Mutating an antibody Fv against a YwqK family antitoxin

The target, a YwqK family antitoxin from a Hydrogenedentes bacterium: MAAKKSKPAPFVKYHRDGTVWAKGQTVDGAPVGYWEWFRKDGVIMRSGYFDENGAQTGEWTTYNRNGDVYKVTSVKSKPPRPKRK

The starting antibody Fv: VH: DVQLQESGPSLVKPSQTLSLTCSVTGDSITNAYWSWIRKFPGNRLEYMGFVIYRRGSYYNPSLKSRISITRDTSKNQYYLDLNSVTTEDTATYYCANYPLFYWGQGTLVTVSA VL: DIVLTQSPATLSVTPGNSVSLSCRASQSVSDKLHWYQQKSHESPRLLIKYATTLESGIPSRFSGSGSGTDFTLSINSVETEDFGMYFCQQHESLPLTFGGGTKLEIK

Predicted structure:
Amino acid sequence: MAAKKSKPAPFVKYHRDGTVWAKGQTVDGAPVGYWEWFRKDGVIMRSGYFDENGAQTGEWTTYNRNGDVYKVTSVKSKPPRPKRK
Amino acid sequence: DVQLQESGPSLVKPSQTLSLTCSVTGDSITNAYWSWIRKFPGNRLEYMGFVIYRRGSYYNPSLKSRISITRDTSKNQYYLDLNSVTTEDTATYYCANYPLFYWGQGTLVTVSA
Amino acid sequence: DIVLTQSPATLSVTPGNSVSLSCRASQSVSDKLHWYQQKSHESPRLLIKYATTLESGIPSRFSGSGSGTDFTLSINSVETEDFGMYFCQQHESLPLTFGGGTKLEIK
Repeated sequence: MAAKKSKPAPFVKYHRDGTVWAKGQTVDGAPVGYWEWFRKDGVIMRSGYFDENGAQTGEWTTYNRNGDVYKVTSVKSKPPRPKRK
Repeated sequence: DVQLQESGPSLVKPSQTLSLTCSVTGDSITNAYWSWIRKFPGNRLEYMGFVIYRRGSYYNPSLKSRISITRDTSKNQYYLDLNSVTTEDTATYYCANYPLFYWGQGTLVTVSA
Repeated sequence: DIVLTQSPATLSVTPGNSVSLSCRASQSVSDKLHWYQQKSHESPRLLIKYATTLESGIPSRFSGSGSGTDFTLSINSVETEDFGMYFCQQHESLPLTFGGGTKLEIK
């Protein structure tokens, strides 16, 4: 089977009460790209990016209970691991 | 190879709304936070705010309710609206990514009666 | 807001000499301090990110140092294309803020 880069698949996870807790996309079960997390009342509480290896990268934002931007943290990219031959 | 280009009017009358467009090429605007910055005569720079891909914006408190930053991912564009302008809003306006590593060329907007 | 104070406001230099430009923050910005060059009628050009990391494509005569509140941009052996405005910018805290700039001009 040639697993040539699975396309990102939409992913949603729920709080125990059935409201959305997190949404984004995955490749082979790992998070990639833009993701959002929500409180039970539907107000966003965090957003951020994952790189192609499932590591946090880019800008990560924390929101207050009104959904306003409270804090932004920039995550420096880690260098890629050297390929082994 | 990410490029940003501002467009919009170069002259706006006091009390009107200043509206600008930033067109992004070489990458999708879904991949970053996108900013507006302005440079006043005398070289003072002011960070205006940013927009996040799906939702959410941050606005500099100095601009309060006068500012709106929006986006249209289908056009790969984002926008600045600045309401109730005065001559003090005369500046060169830039679009840029967050945290300001890539900038557009800038567009001078003059606010004059 | 975090205030960034740049000094000197103007620096006159003969090409071939070395210079240092100062940026001081009113409170710690850790290493989240970036340096830009801006020539007349051009957009800002990123030189140094995160206080010390030279941006790809920028000549090695540029270097940055410092952390916390005191930062320095150094230009070793200034060349004629280096004249213009230099400013620092922080992204530790919102809103992002800029220094007032240093004009580098020919002596």

The site lay mostly on the target's β-strands. The heavy chain covered an aromatic and aliphatic surface that included target Tyr34, Tyr49, Tyr63, Val69 and Val72, along with the acidic Glu36 and Glu59, while the light chain met target Lys76 in a loop. Numbering runs sequentially along each chain, with no antibody scheme applied. All structures and outcomes here were computed, and none was measured.

1. Light-chain lysine 32, which had no stable contact with the target, was changed to aspartate. Predicted binding was essentially unchanged, and the starting design remained the running best. The aspartate found no steady partner either, so reversing the charge seemed to offer little in this setting.

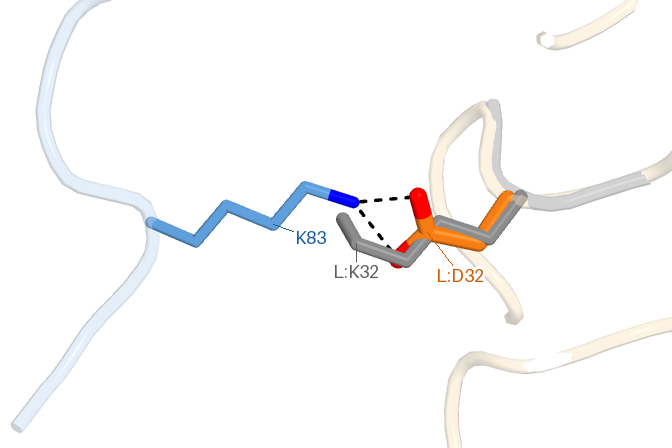
Light-chain lysine 32 to aspartate near target Lys83, with the old side chain in gray, the new one in orange and the target in blue. Each close-up shows one of several predicted models, with close polar atoms joined by dashes; a bond that most other predictions lack is treated as absent in the text.

2. Heavy-chain tyrosine 33 was changed to leucine. The tyrosine had hydrogen-bonded to target Ser47 and Thr61 and lain against Tyr49, Glu59, Thr61 and Val72. Predicted binding improved, and this became the running best. Leucine kept only the packing against target Glu59 and Val72. The shorter contact list does not explain the gain, but a smaller aliphatic group may have let the surrounding loops settle more comfortably.

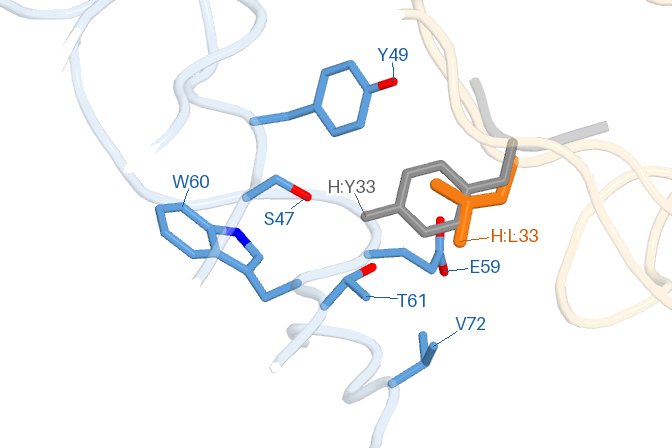
Heavy-chain tyrosine 33 to leucine, with target Ser47, Tyr49, Glu59, Thr61 and Val72.

3. Heavy-chain threonine 30, whose backbone hydrogen-bonded to target Tyr49, was changed to leucine. Computed binding went down, and threonine stayed. The backbone bond survived, so the cause may have lain in how the side chain supported the first heavy-chain loop.

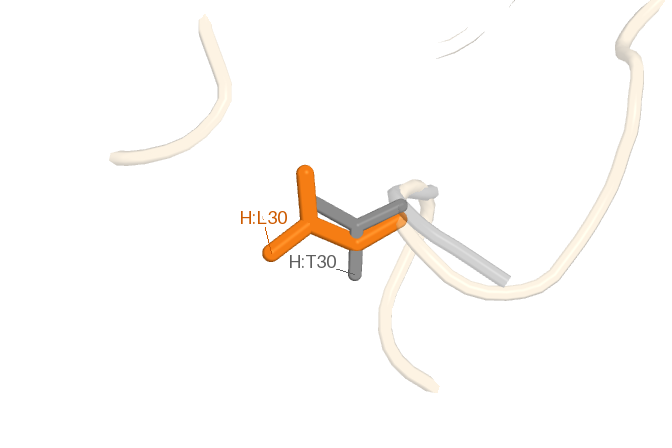
Heavy-chain threonine 30 to leucine, with no target residue near enough to draw.

4. Three mutations came together: heavy-chain phenylalanine 50 to tyrosine, heavy-chain isoleucine 52 to valine and light-chain tyrosine 50 to alanine. The phenylalanine had rested on target Val69 and Val72, the isoleucine on Tyr34 and Tyr63, and the tyrosine on Lys76. The variant was far less likely to bind, by the model, and was dropped. It could not be placed reliably on the target. Adding a hydroxyl beside the valines or trimming either of the other side chains could have spoiled the packing, but their effects cannot be separated.

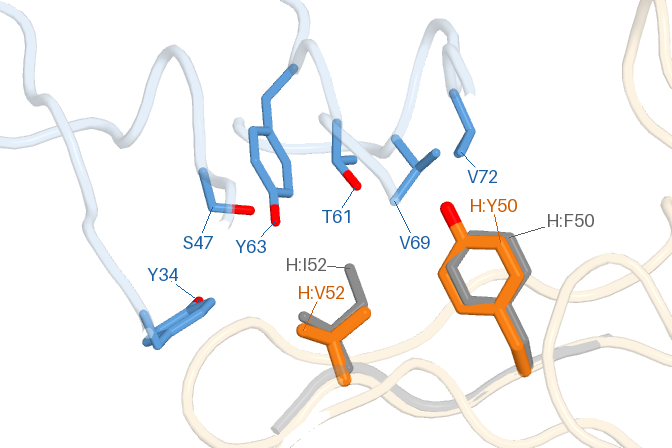
Heavy-chain isoleucine 52 to valine and phenylalanine 50 to tyrosine, laid onto the earlier design's pose, with target Tyr34, Tyr63, Val69 and Val72.

5. Heavy-chain leucine 33, which sat against target Glu59 and Val72, was changed to methionine. This was a poorer predicted binder, so leucine was retained. Methionine touched the same pair, and heavy-chain Ile52 gained contact with target Thr61. The backbone bond to target Tyr49 moved from heavy-chain Thr30 to Ala32, suggesting that the longer side chain shifted the loop unfavorably in this background.

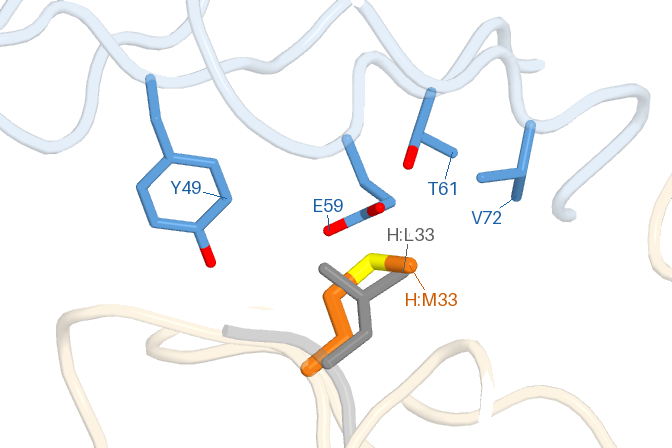
Heavy-chain leucine 33 to methionine, with target Tyr49, Glu59, Thr61 and Val72.

6. Heavy-chain threonine 30, bonded through its backbone to target Tyr49, was changed to histidine. The mutation was predicted to weaken binding and was not kept. Like leucine, histidine preserved the hydrogen bond, leaving the loss unexplained by the contacts.

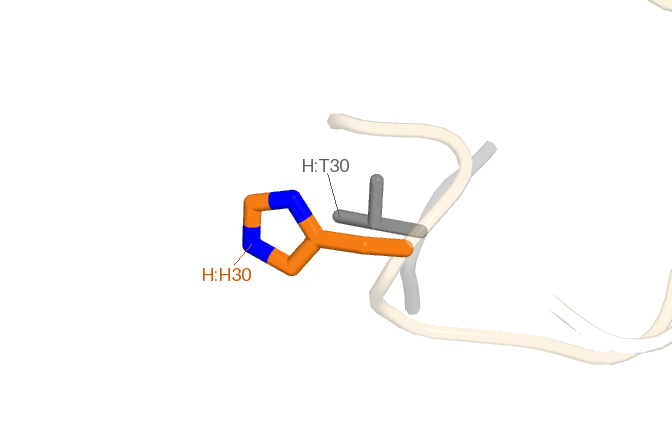
Heavy-chain threonine 30 to histidine, with no target residue within drawing distance.

7. In the heavy chain, leucine 33 went to tyrosine, serine 57 to asparagine and proline 99 to glycine. The leucine had packed against target Glu59 and Val72, while the serine grazed Val69 and the proline grazed Glu59 and Ser74. Computed binding fell sharply, and the running best stood. Tyrosine recovered its hydrogen bonds to target Ser47 and Thr61 but did not pack against Val72, and the other two positions stayed marginal. The reversion probably undid the gain of trial 2, and glycine may also have loosened the third heavy-chain loop.

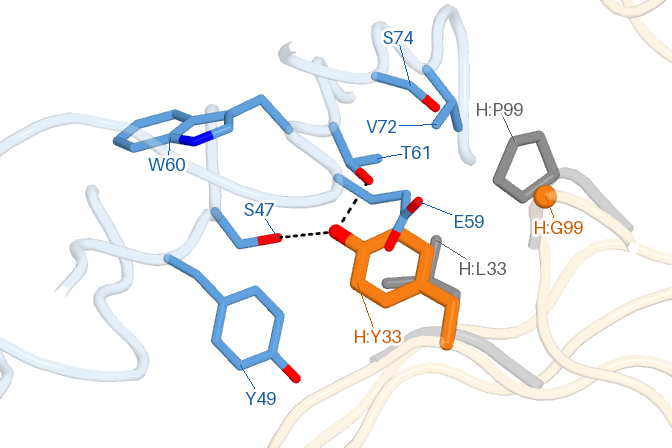
Heavy-chain leucine 33 to tyrosine and proline 99 to glycine, with target Ser47, Tyr49, Glu59, Thr61, Val72 and Ser74.

8. Light-chain leucine 94, in glancing contact with target Val69, Tyr70 and Val72, was changed to tyrosine. Predicted binding was greatly reduced, and leucine stayed. The tyrosine only brushed target Val69, and the heavy chain lost ground: its Thr30 lost the bond to target Tyr49, its Leu33 left target Val72, and its Ile52 left target Tyr63. A bulky ring at this edge may have tilted the whole Fv.

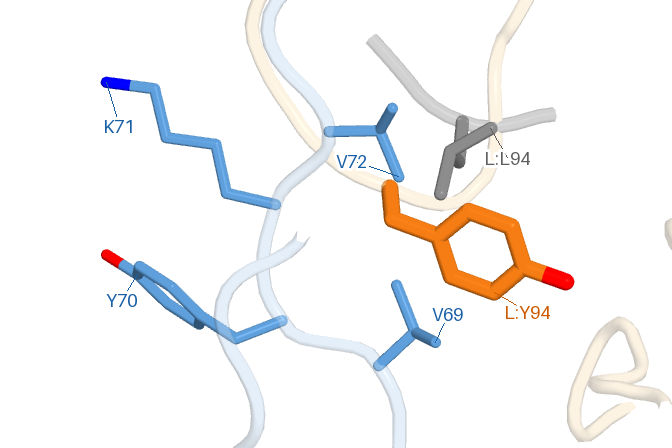
Light-chain leucine 94 to tyrosine, with target Val69, Tyr70, Lys71 and Val72.

9. Heavy-chain asparagine 31 went to histidine, tyrosine 53 to isoleucine and arginine 55 to threonine. The asparagine had skimmed target Tyr49, and the tyrosine had leaned on Tyr34. The arginine had formed a salt bridge with target Glu36 and lain against Phe38 and Ile44, though close to the like-charged Lys23. The result was a much poorer predicted binder and was discarded. Histidine and isoleucine kept their predecessors' contacts, but threonine hardly reached the target, and the backbone bond to target Tyr49 passed from heavy-chain Thr30 to Ala32. Losing the arginine's salt bridge and packing is a plausible cause, though it was not tested alone.

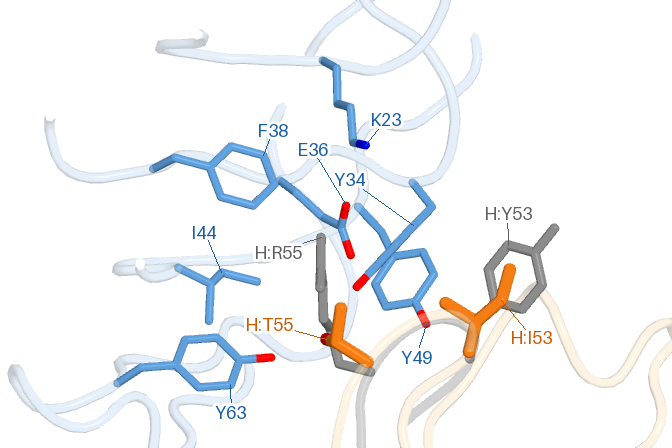
Heavy-chain arginine 55 to threonine and tyrosine 53 to isoleucine, with target Lys23, Tyr34, Glu36, Phe38 and Ile44.

10. Heavy-chain tyrosine 98, which covered target Glu59 and Val72, was changed to histidine. Computed binding dropped steeply, so tyrosine remained. Histidine reached both residues, but its smaller, more polar ring probably made a poorer cover for the valine and the glutamate's aliphatic stem.

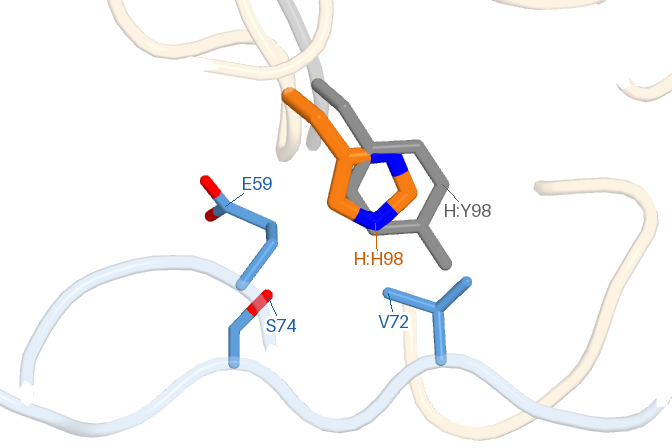
Heavy-chain tyrosine 98 to histidine, with target Glu59, Val72 and Ser74.

11. Heavy-chain tyrosine 53, which rested against target Tyr34, was changed to proline. This was predicted to strengthen binding and joined heavy-chain Leu33 in the running best. Proline made only faint contact with target Tyr49. Nearby, heavy-chain Ile52 picked up target Thr61, and heavy-chain Arg55 lost target Phe38. Since proline restricts the backbone, the benefit more likely came from the shape of the second heavy-chain loop than from direct contact.

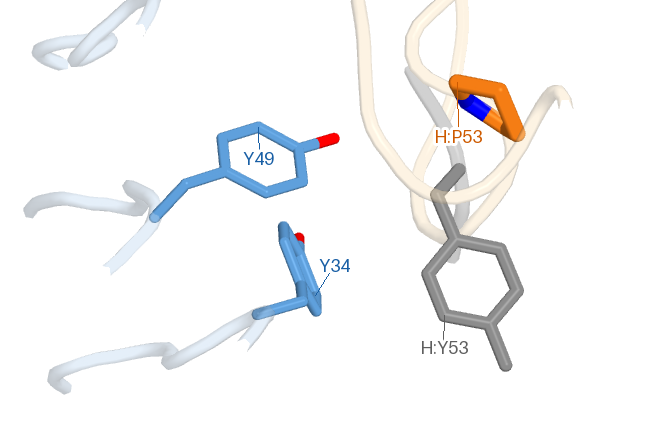
Heavy-chain tyrosine 53 to proline, with target Tyr34 and Tyr49.

12. Heavy-chain asparagine 31 went to serine, leucine 33 to histidine and tyrosine 98 to arginine. The asparagine had lightly touched target Tyr49, the leucine now packed against Tyr49, Glu59 and Val72, and the tyrosine shared the latter two. By the model, this variant was much less likely to bind, and it was set aside. Serine stayed peripheral, histidine lost target Val72, and arginine kept its packing partners while adding a salt bridge to Glu59. Among other shifts, heavy-chain Ile52 left target Thr61. The new charge pair apparently could not make up for placing polar groups over a patch suited to hydrophobic ones.

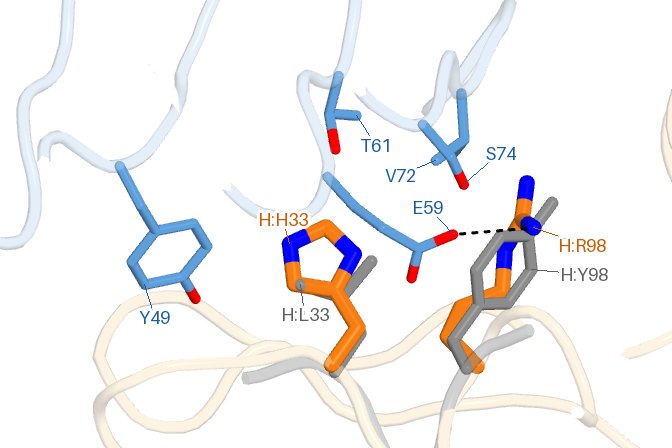
Heavy-chain leucine 33 to histidine and tyrosine 98 to arginine, with target Tyr49, Glu59 and Val72.

13. Heavy-chain threonine 30, still making its backbone bond to target Tyr49, was changed to arginine. Predicted binding was reduced, and the mutation was not carried forward. The bond persisted, heavy-chain Phe50 gained packing against target Val69, and light-chain His91 hydrogen-bonded to target Ser74, while heavy-chain Ile52 lost target Thr61. These mixed changes give no clear reason for the decline.

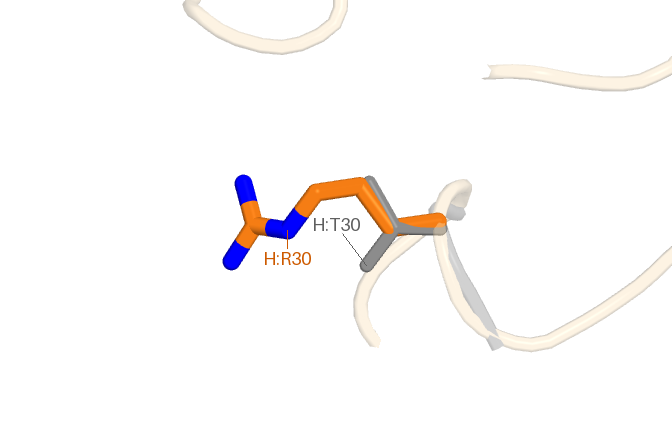
Heavy-chain threonine 30 to arginine, with no target residue close enough to show.

14. This trial combined heavy-chain threonine 30 to leucine, heavy-chain leucine 33 to methionine and light-chain lysine 32 to aspartate. The threonine had its backbone bond to target Tyr49, the leucine lay against Tyr49, Glu59 and Val72, and the lysine had no steady partner. Computed binding went up, and all three entered the running best. Heavy-chain Leu30 gave up the backbone bond, methionine kept the existing packing, and the aspartate formed a salt bridge with target Lys76. As in trial 13, heavy-chain Phe50 gained target Val69, light-chain His91 bonded to target Ser74, and heavy-chain Ile52 lost target Thr61. The salt bridge is an attractive explanation, but none of these mutations had helped singly, before heavy-chain Pro53 was present. They probably depended on one another or on that proline.

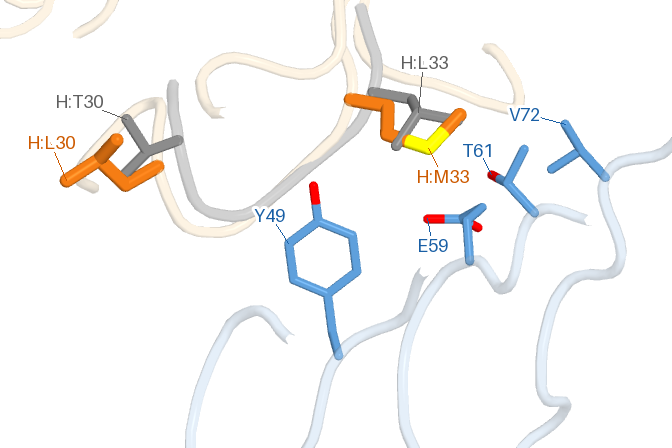
Heavy-chain leucine 33 to methionine and threonine 30 to leucine, with target Tyr49, Glu59, Thr61 and Val72.

15. Heavy-chain proline 99, at the fringe of target Glu59 and Ser74, was changed to asparagine. Predicted binding stayed about level, and proline was kept. Asparagine made the same faint contacts, while light-chain His91 lost its hydrogen bond to target Ser74, suggesting that neither that bond nor the proline ring was essential.

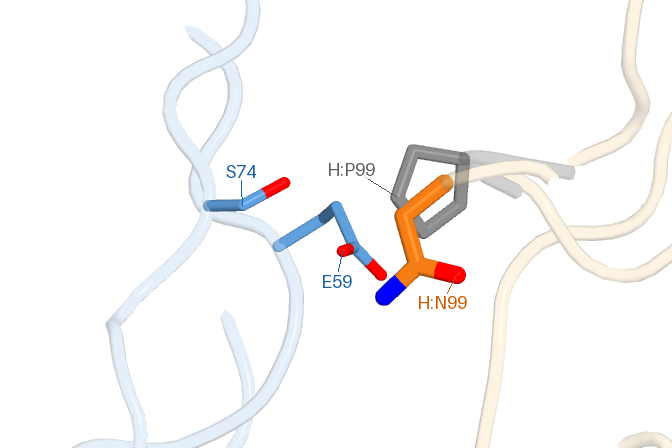
Heavy-chain proline 99 to asparagine, with target Glu59 and Ser74.

16. Heavy-chain isoleucine 52 went to tyrosine, heavy-chain proline 99 to arginine and light-chain leucine 94 to tryptophan. The isoleucine had packed against target Tyr34, while the proline brushed Glu59 and Ser74 and the leucine brushed Val69 and Val72. Together they were predicted to weaken binding severely and were rejected. No dependable binding arrangement emerged. All three side chains had grown, so crowding is a reasonable guess, in keeping with trial 8.

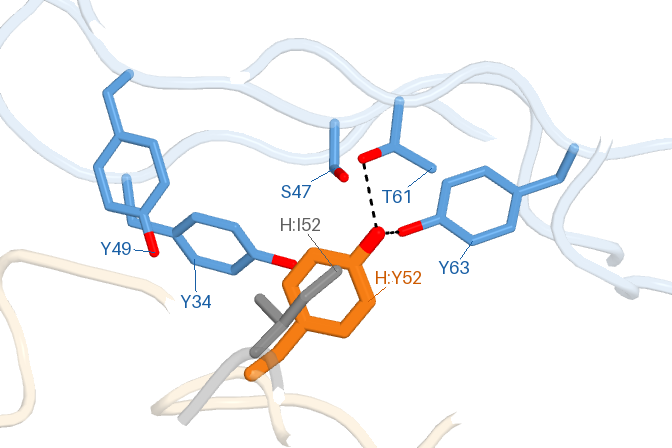
Heavy-chain isoleucine 52 to tyrosine, with target Tyr34, Ser47, Tyr49, Thr61 and Tyr63.

17. Heavy-chain proline 53, which just reached target Tyr49, was changed to phenylalanine. This was a far poorer predicted binder, and proline stayed. The ring found no lasting contact, so the loop presumably lost its backbone restraint and gained nothing in return.

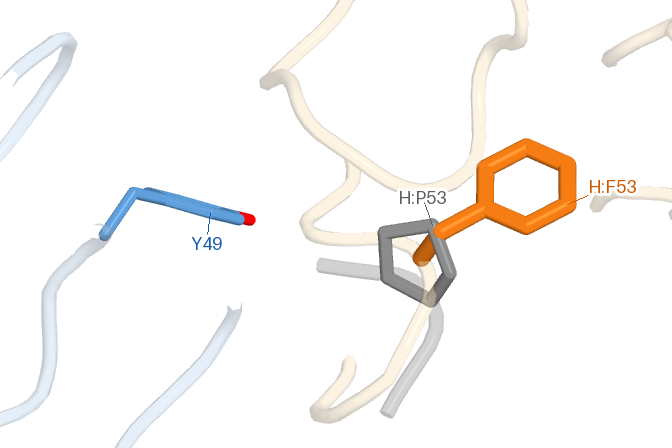
Heavy-chain proline 53 to phenylalanine, with target Tyr49.

The best design overall came from trial 14 and was a far better predicted binder than the start. It carried heavy-chain Leu30, Met33 and Pro53, together with light-chain Asp32.

Its sequence: VH: DVQLQESGPSLVKPSQTLSLTCSVTGDSILNAMWSWIRKFPGNRLEYMGFVIPRRGSYYNPSLKSRISITRDTSKNQYYLDLNSVTTEDTATYYCANYPLFYWGQGTLVTVSA VL: DIVLTQSPATLSVTPGNSVSLSCRASQSVSDDLHWYQQKSHESPRLLIKYATTLESGIPSRFSGSGSGTDFTLSINSVETEDFGMYFCQQHESLPLTFGGGTKLEIK

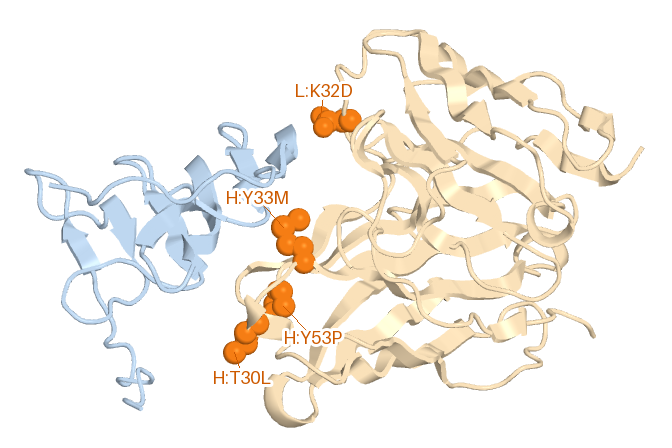
The whole final complex, with the target in pale blue, the binder in pale orange and the side chains that differ from the start as orange spheres.

Against this target, the predictions favor a largely hydrophobic center. Heavy-chain position 33 suited leucine or methionine, depending on the other mutations present, over target Tyr49, Glu59 and Val72, with heavy-chain Tyr98 sharing the latter two. Heavy-chain Phe50 and Tyr58 supplied aromatic cover for target Val69, and heavy-chain Ile52 and Arg54 lay against target Tyr34, although none of these four was tested alone. Around that center, the best model had complementary charges: heavy-chain Arg55 paired with target Glu36, and light-chain Asp31 and Asp32 paired with target Lys76, which also rested against light-chain Tyr50. Proline was favored at heavy-chain position 53, probably for loop shape.

The predictions argue against aromatic rings at heavy-chain positions 33 and 53, extra bulk at light-chain position 94, histidine in place of heavy-chain Tyr98 and, less certainly, shortening heavy-chain Arg55. They also disfavored each lone replacement of heavy-chain Thr30. Added hydrogen bonds or salt bridges in the center did not ensure better predicted binding, and mutations that had been neutral or harmful alone could still form part of a favored combination.